Design review of a minibinder for a Bacteroidota DNA methyltransferase

A tryptophan in a surface loop is the most distinctive residue of this site on a site-specific DNA-methyltransferase (adenine-specific) from Bacteroidota. The binder is a helical protein of 65 residues. Every structure here is computed, and every binding outcome is inferred from those models, with nothing measured.

Target sequence: MMGKFNHKIEYQFQTPPSVCRYMVSLLPNGIRSVLEPTPGLGNLVSALWQYDVTDPVDYFLLDKNRRFDAVVMNPPFSHRTADLENAPKGYGTGLKVGYRILVECMHKSDTVIALMPWFTIGDSDVRLRYLKNFGLISVTALPRKTFQYARIQTVILHLQKGYKGETTFKVFDLLPSVRSMQEASQIELF

Starting binder: NLEIKRRRLKIKLDVLREVMKIYGLPLEELEKIYEVFYASPGNYERARGLYIKLQRKVVRFIKSQ

Modelled complex:
Amino acid sequence: MMGKFNHKIEYQFQTPPSVCRYMVSLLPNGIRSVLEPTPGLGNLVSALWQYDVTDPVDYFLLDKNRRFDAVVMNPPFSHRTADLENAPKGYGTGLKVGYRILVECMHKSDTVIALMPWFTIGDSDVRLRYLKNFGLISVTALPRKTFQYARIQTVILHLQKGYKGETTFKVFDLLPSVRSMQEASQIELF
Amino acid sequence: NLEIKRRRLKIKLDVLREVMKIYGLPLEELEKIYEVFYASPGNYERARGLYIKLQRKVVRFIKSQ
Repeated sequence: MMGKFNHKIEYQFQTPPSVCRYMVSLLPNGIRSVLEPTPGLGNLVSALWQYDVTDPVDYFLLDKNRRFDAVVMNPPFSHRTADLENAPKGYGTGLKVGYRILVECMHKSDTVIALMPWFTIGDSDVRLRYLKNFGLISVTALPRKTFQYARIQTVILHLQKGYKGETTFKVFDLLPSVRSMQEASQIELF
Repeated sequence: NLEIKRRRLKIKLDVLREVMKIYGLPLEELEKIYEVFYASPGNYERARGLYIKLQRKVVRFIKSQ
């Protein structure tokens, strides 16, 4: 029973449709194959309907050598939400798990769109410099209310390998997308 | 984990159906995929393959507009 799904918990961490559409809008032209390494309930996968999406049941069983035209991701923010059964020993907990998946995905594609906790870039010069050196086109700050029952500041990282320009800082306004989530059946995700 | 895979494919089919309705495309081919999908859980790979082919056709049509 506990191993199935707790529908209430899953709804608490769903990415809002407007955020999903924004993340997909960042993809350049010419993208065909897309990896969503940790799909959860599939909100990002639904927004990626135009692409050939790989949405593994368990990221750690994905062929390590596969490459993709892009990665669009929202990895688990805590070890309690991550299934590490097939992960290498000592893979990490919490932020370390999510960031490690991000870095691995940066080796799978030149284009990575990642929803991450703010402290990914805010608490480590090493992580920030690594991301910048890869190519950081923009950082979009999301409101702390983005996830219904979890008050955490998050950002969307737009990573493009080889980008050398200045990084743009953006702020995302959830209104009115948050207001219409319950009214937005399948229609607003498309 | 077949249950999870089927749930994800169902969502993809439902999304494609709404897109096709918006663009006024005939739904006959998609409805055949639903038939394969619901006939047996063991038809997952077949239904997925049919979905991919149709999805590519729909995307090409939309981009050609």

At the outset, binder V15, V19, V59 and I62 gather around that tryptophan, target W49. Along helix 1, I4 and K5 rest on target V57, R8 lies against target P39, and K12 pairs with target D55. On helix 3, Q55 hydrogen-bonds to the target backbone and R56 pairs with target D52. Each trial makes replacements in the binder and is compared with the template, the best design so far.

The first trial, R8G, is predicted to weaken binding. Besides covering target P39, the arginine hydrogen-bonds to the backbone of target D55 and P56, and with glycine the model finds no reliable placement for the binder. Glycine has no side chain to make those contacts and may also loosen the helix.

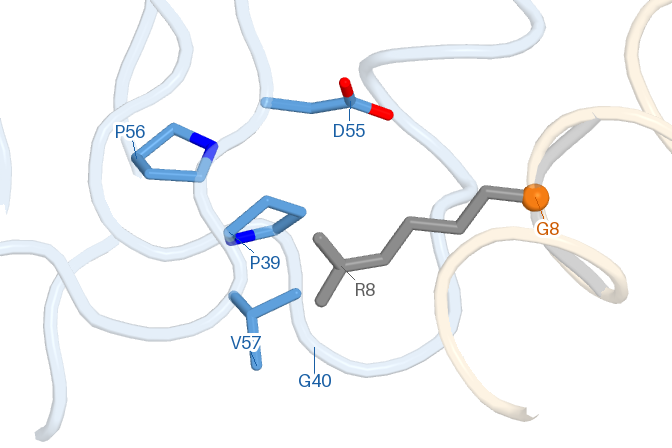
R8G laid onto the template's pose near target P39, D55 and P56, with the old side chain gray, the new one orange and target residues blue. Dashes in these pictures mark polar contacts in a single prediction; the description keeps to bonds found in a majority of the models.

Pairing R7E with I62V brings a predicted gain in complex formation. Binder R7 grazes target F5, G40 and L41, whereas E7 makes no lasting contact. The shorter V62 only brushes target W49, and binder R56 loses its salt bridge to target D52. These thinner contacts do not explain the gain, and neither replacement can be credited alone. Both enter the template.

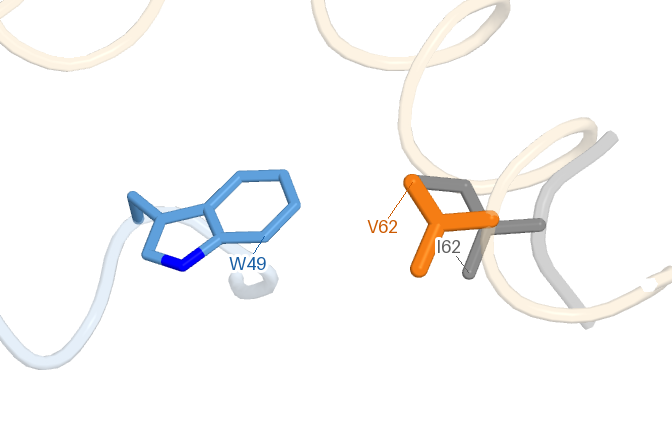
I62V beside target W49.

The variant with V15T and I22E is modelled to bind more strongly than the template. Threonine is about the size of valine and keeps the packing against target S46 and W49, while its hydroxyl adds a hydrogen bond to S46. Binder position 22 stays clear of the target as either residue. The new bond is the likelier cause, though it is not tested separately. Both replacements are carried forward.

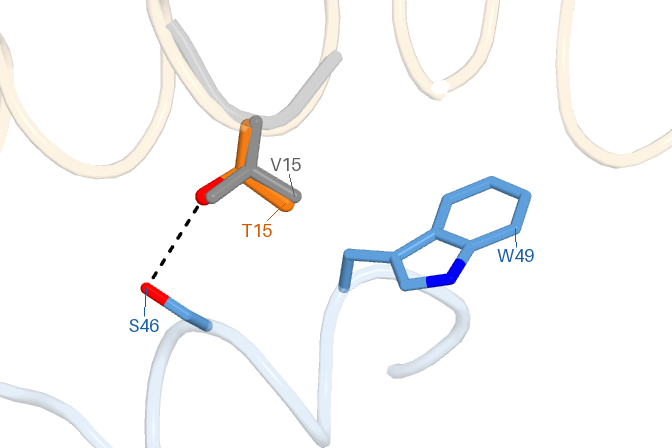
V15T beside target S46 and W49.

In silico, K5Y should lower affinity sharply. Lysine and tyrosine both lie against target V57, and tyrosine even adds a hydrogen bond to its backbone, so the contacts do not account for the loss. The rigid ring may be awkward to accommodate here. K5 stays.

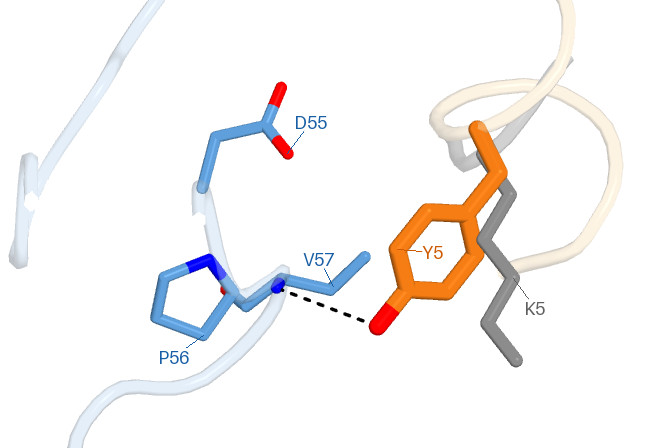
K5Y near target D55, P56 and V57.

The sequence containing Y51A and Q55R is expected to bind about as tightly as the template. Alanine gives up binder Y51's light touch on target W49. In the template, Q55 hydrogen-bonds to the backbone of W49; R55 also reaches the backbone of target Q50 and forms a salt bridge with target D52, as R56 does again. The two replacements may offset each other, and the pair is not kept.

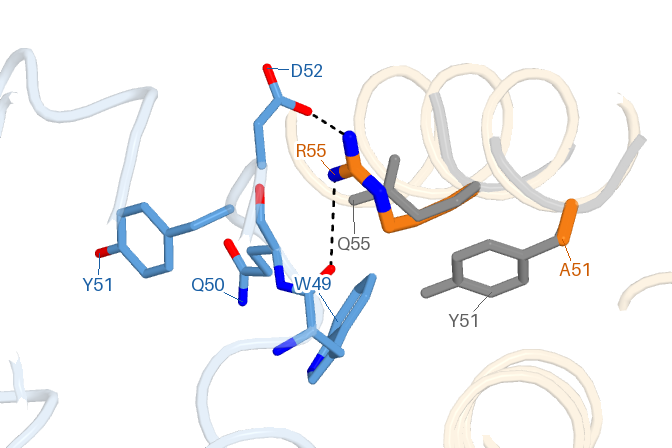
Q55R and Y51A near target W49, Q50, Y51 and D52.

With Q55R alone, predicted binding improves. The arginine now hydrogen-bonds to the backbone of target W49, Q50 and Y51, and both it and binder R56 pair with target D52. Its broad, positively charged tip appears well suited to a run of backbone carbonyls beside an acid. The comparison suggests that Y51A cancels this benefit in the previous trial. R55 joins the template.

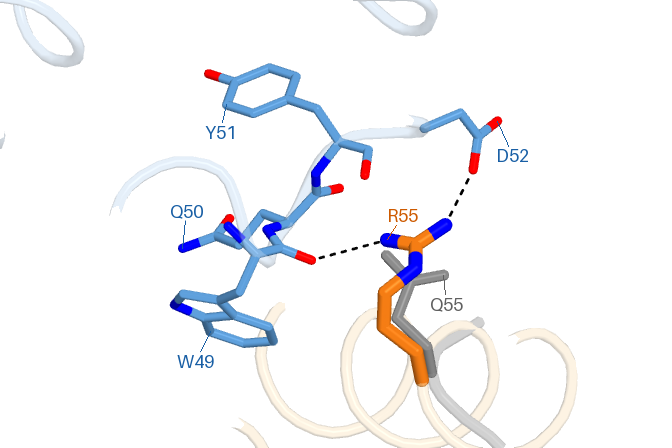
Q55R near target W49, Q50, Y51 and D52.

For T15P, the computed verdict is weaker binding. Proline still sits against target S46 and W49 but loses the hydrogen bond to S46, and it probably strains helix 1. Other contacts shift: binder N1 and I11 meet target V57 and G42, while binder R56 and V58 let go of target D52 and W49. T15 is retained.

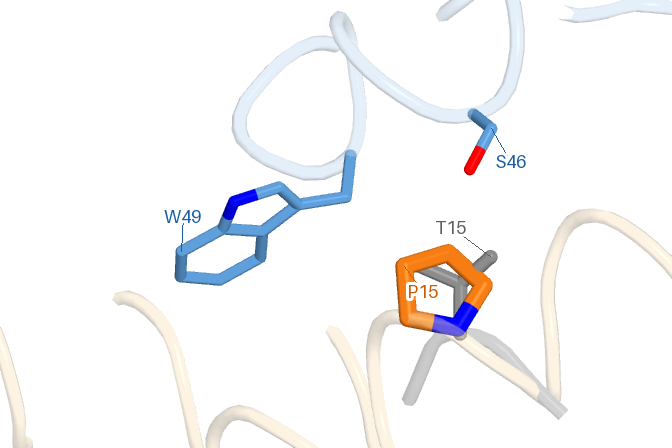
T15P beside target S46 and W49.

Together, R46E and I52K make no real difference to predicted complex formation. Neither binder position holds a contact with the target, before or after. Binder R55 and R56 both lose their salt bridges to target D52, which suggests that those bridges are not the whole of R55's value. The template is unchanged.

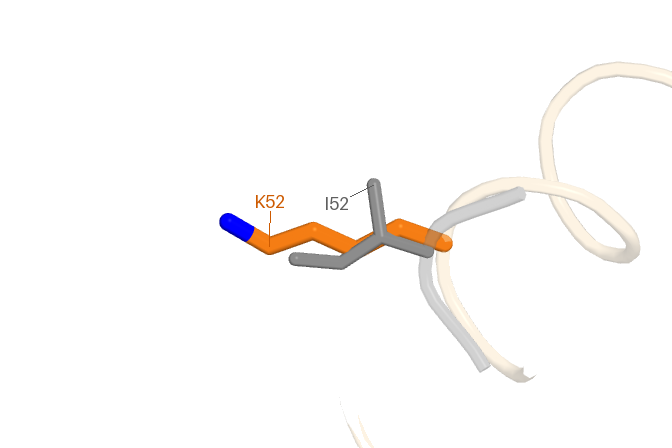
I52K, with no target residue close enough to be drawn.

The E7Q variant is modelled to bind about as strongly as the template. Neither side chain settles against the target, and the negative charge at binder position 7 seems dispensable. E7 remains.

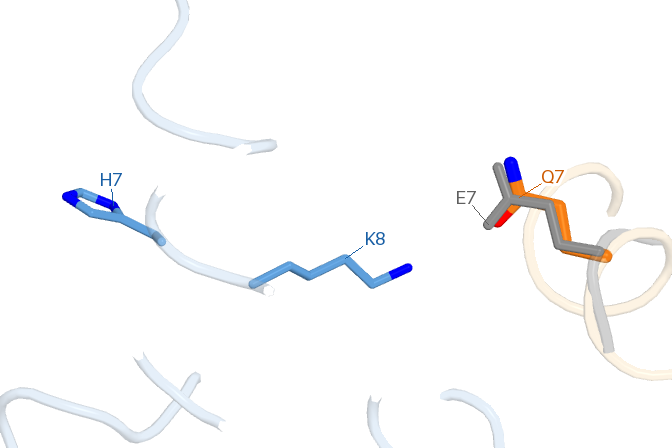
E7Q near target H7 and K8.

Combining E7D with R55Y should reduce affinity greatly, according to the model, which no longer places the binder with confidence. Binder E7 has no lasting contact to lose, whereas tyrosine cannot reproduce R55's spread of backbone hydrogen bonds or its charge pairing with target D52. Position 55 is therefore the main suspect, although aspartate, a poorer helix former, may contribute. Neither is adopted.

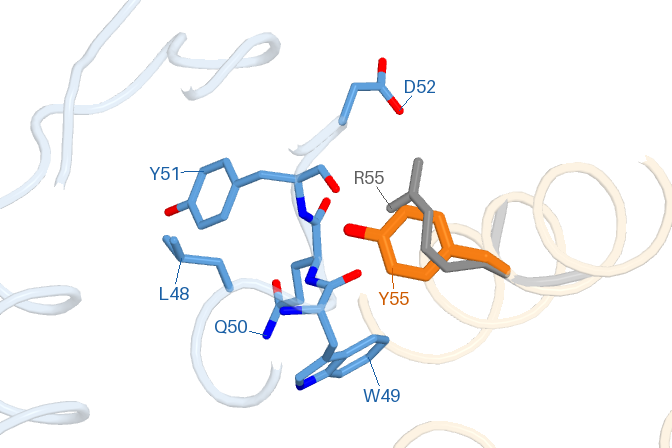
R55Y laid onto the template's pose near target W49, Q50, Y51 and D52.

The sequence with V19M is predicted to bind with much the same tightness. Methionine lies against target W49 as valine does, so either hydrophobic side chain seems adequate, and the extra length brings no evident benefit. The template keeps V19.

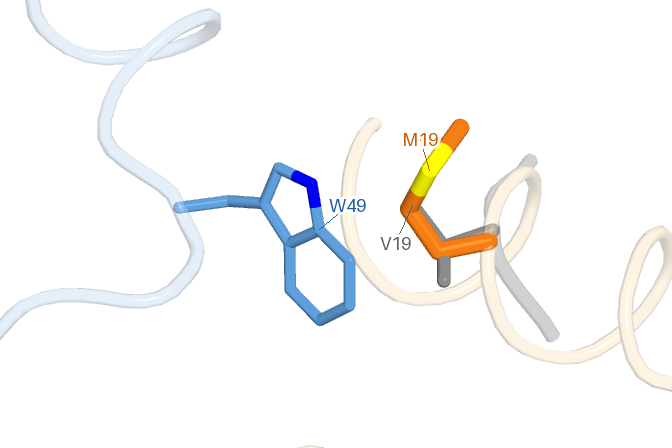
V19M beside target W49.

After K5A, computed binding is essentially unchanged. Alanine only skims target V57, where lysine rests against it, so that contact appears to be worth little. The trouble with K5Y thus more likely comes from adding the ring than from removing lysine. K5A is not carried forward.

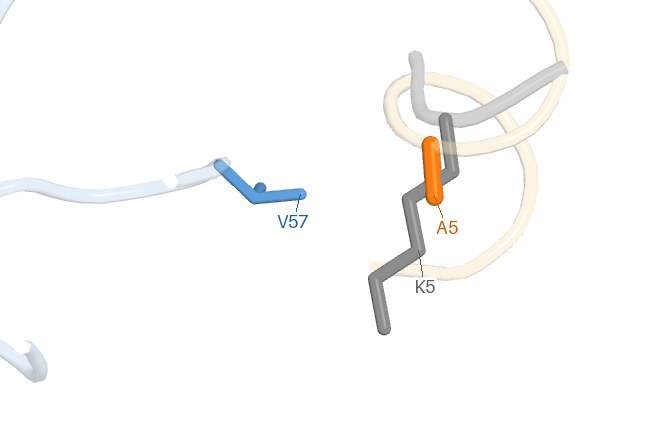
K5A beside target V57.

For R55E, the predicted verdict is far weaker binding, and no dependable pose emerges. Glutamate cannot donate arginine's hydrogen bonds to the backbone of target W49, Q50 and Y51, and it would bring a negative charge toward target D52. Lost bonding and repulsion plausibly act together. R55 stays.

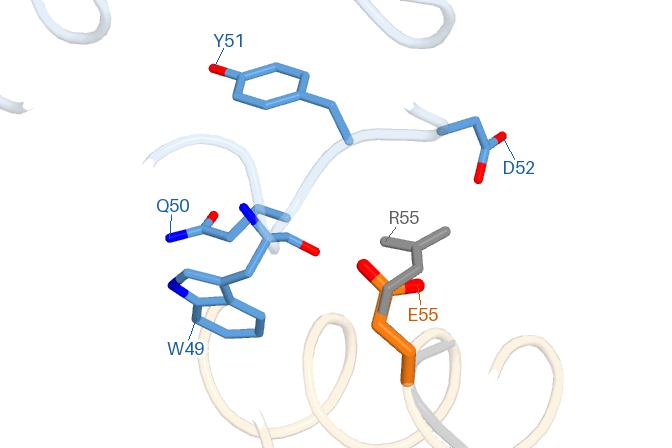
R55E laid onto the template's pose near target W49, Q50, Y51 and D52.

Making K12Q and R55K together causes a large predicted loss in complex formation. Binder Q12 still touches target V45 but lacks lysine's salt bridge to target D55. K55 lies against target W49 and bonds to the backbone of W49 and Y51, but misses Q50 and D52. Elsewhere, binder R8 gains a hydrogen bond to the backbone of target G40, and binder I4 leaves target V57. Either replacement could be responsible, and both are set aside.

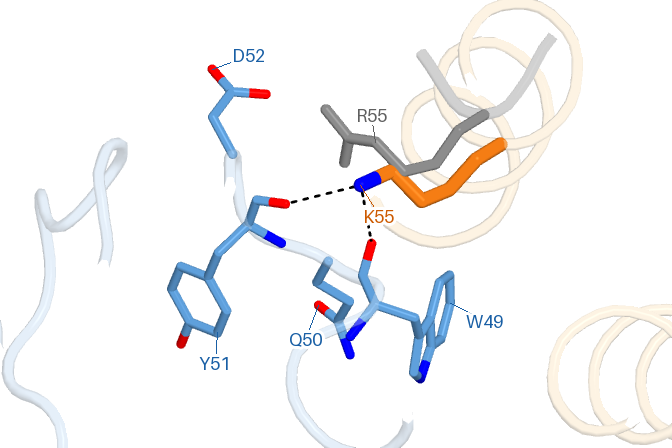
R55K near target W49, Q50, Y51 and D52.

The I11L variant is expected to bind more strongly than the template. Isoleucine only brushes target L41 and S46, while leucine settles onto target G42, and binder N1 comes to rest on target V57. Leucine branches farther from the backbone, which probably helps it cover the surface that a glycine leaves open. L11 enters the template.

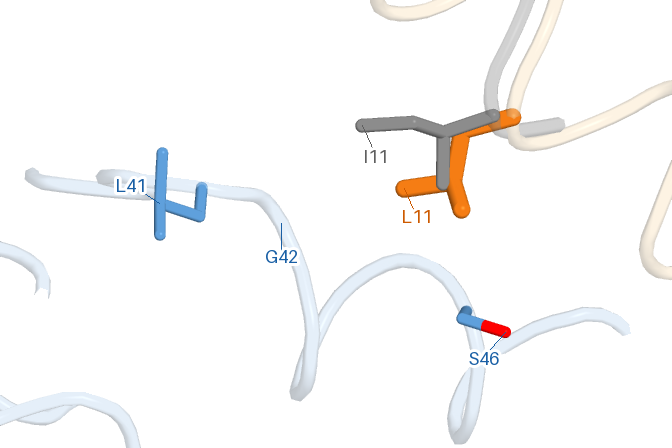
I11L near target L41, G42 and S46.

In silico, E3W should lower affinity. Binder E3 has no lasting contact, whereas tryptophan lies against target H7 and L41, and binder I4 also meets L41. However, binder N1, K12 and R56 lose their contacts with target V57, V45 and D52, respectively. The new patch may come at the cost of the binder's seating elsewhere. E3 is retained.

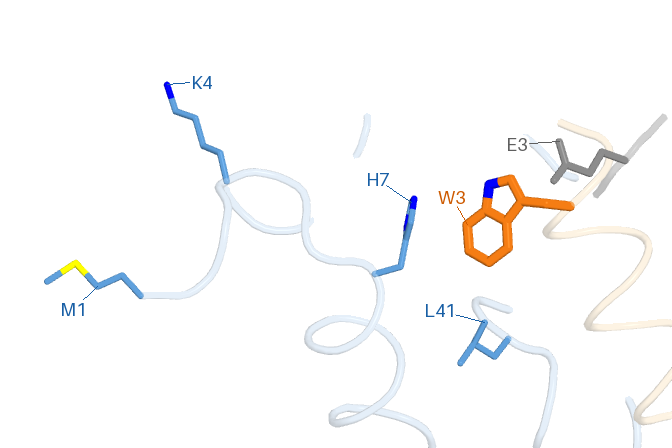
E3W near target M1, K4, H7 and L41.

The best design overall carries R7E, I11L, V15T, I22E, Q55R and I62V. It is predicted to bind far better than the starting binder, and its interface is modelled with confidence.

Final binder: NLEIKRERLKLKLDTLREVMKEYGLPLEELEKIYEVFYASPGNYERARGLYIKLRRKVVRFVKSQ

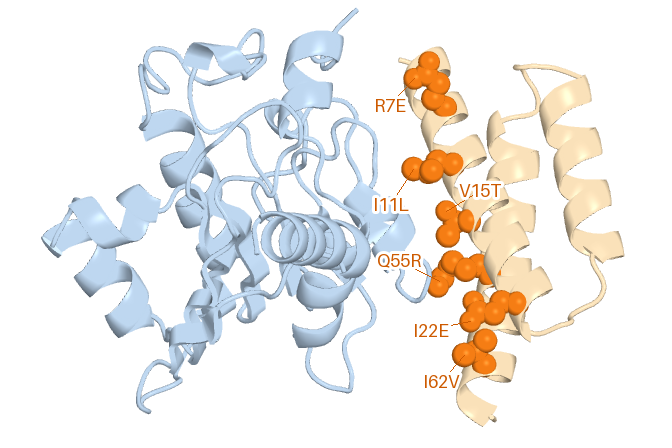
The final complex, with the target pale blue, the binder pale orange and side chains that differ from the start shown as orange spheres.

The predictions favor a binder that surrounds target W49 with modest hydrophobic side chains, here L16, V19, V58 and V59, and secures the nearby backbone with arginines. Binder R55 serves the stretch from target W49 to D52, and binder R8 serves target P39 and D55. Between them, the models favor leucine at binder position 11 over target G42 and, with less direct evidence, threonine at 15 for target S46 and lysine at 12 for target D55. Binder positions 5, 7 and 19 tolerate alanine, glutamine and methionine, respectively, without predicted gain. The models argue against glycine at 8, proline at 15, large aromatics at 3 or 5, and an acid at 55. Tyrosine and lysine at 55 also warrant caution, though each is seen only alongside another replacement.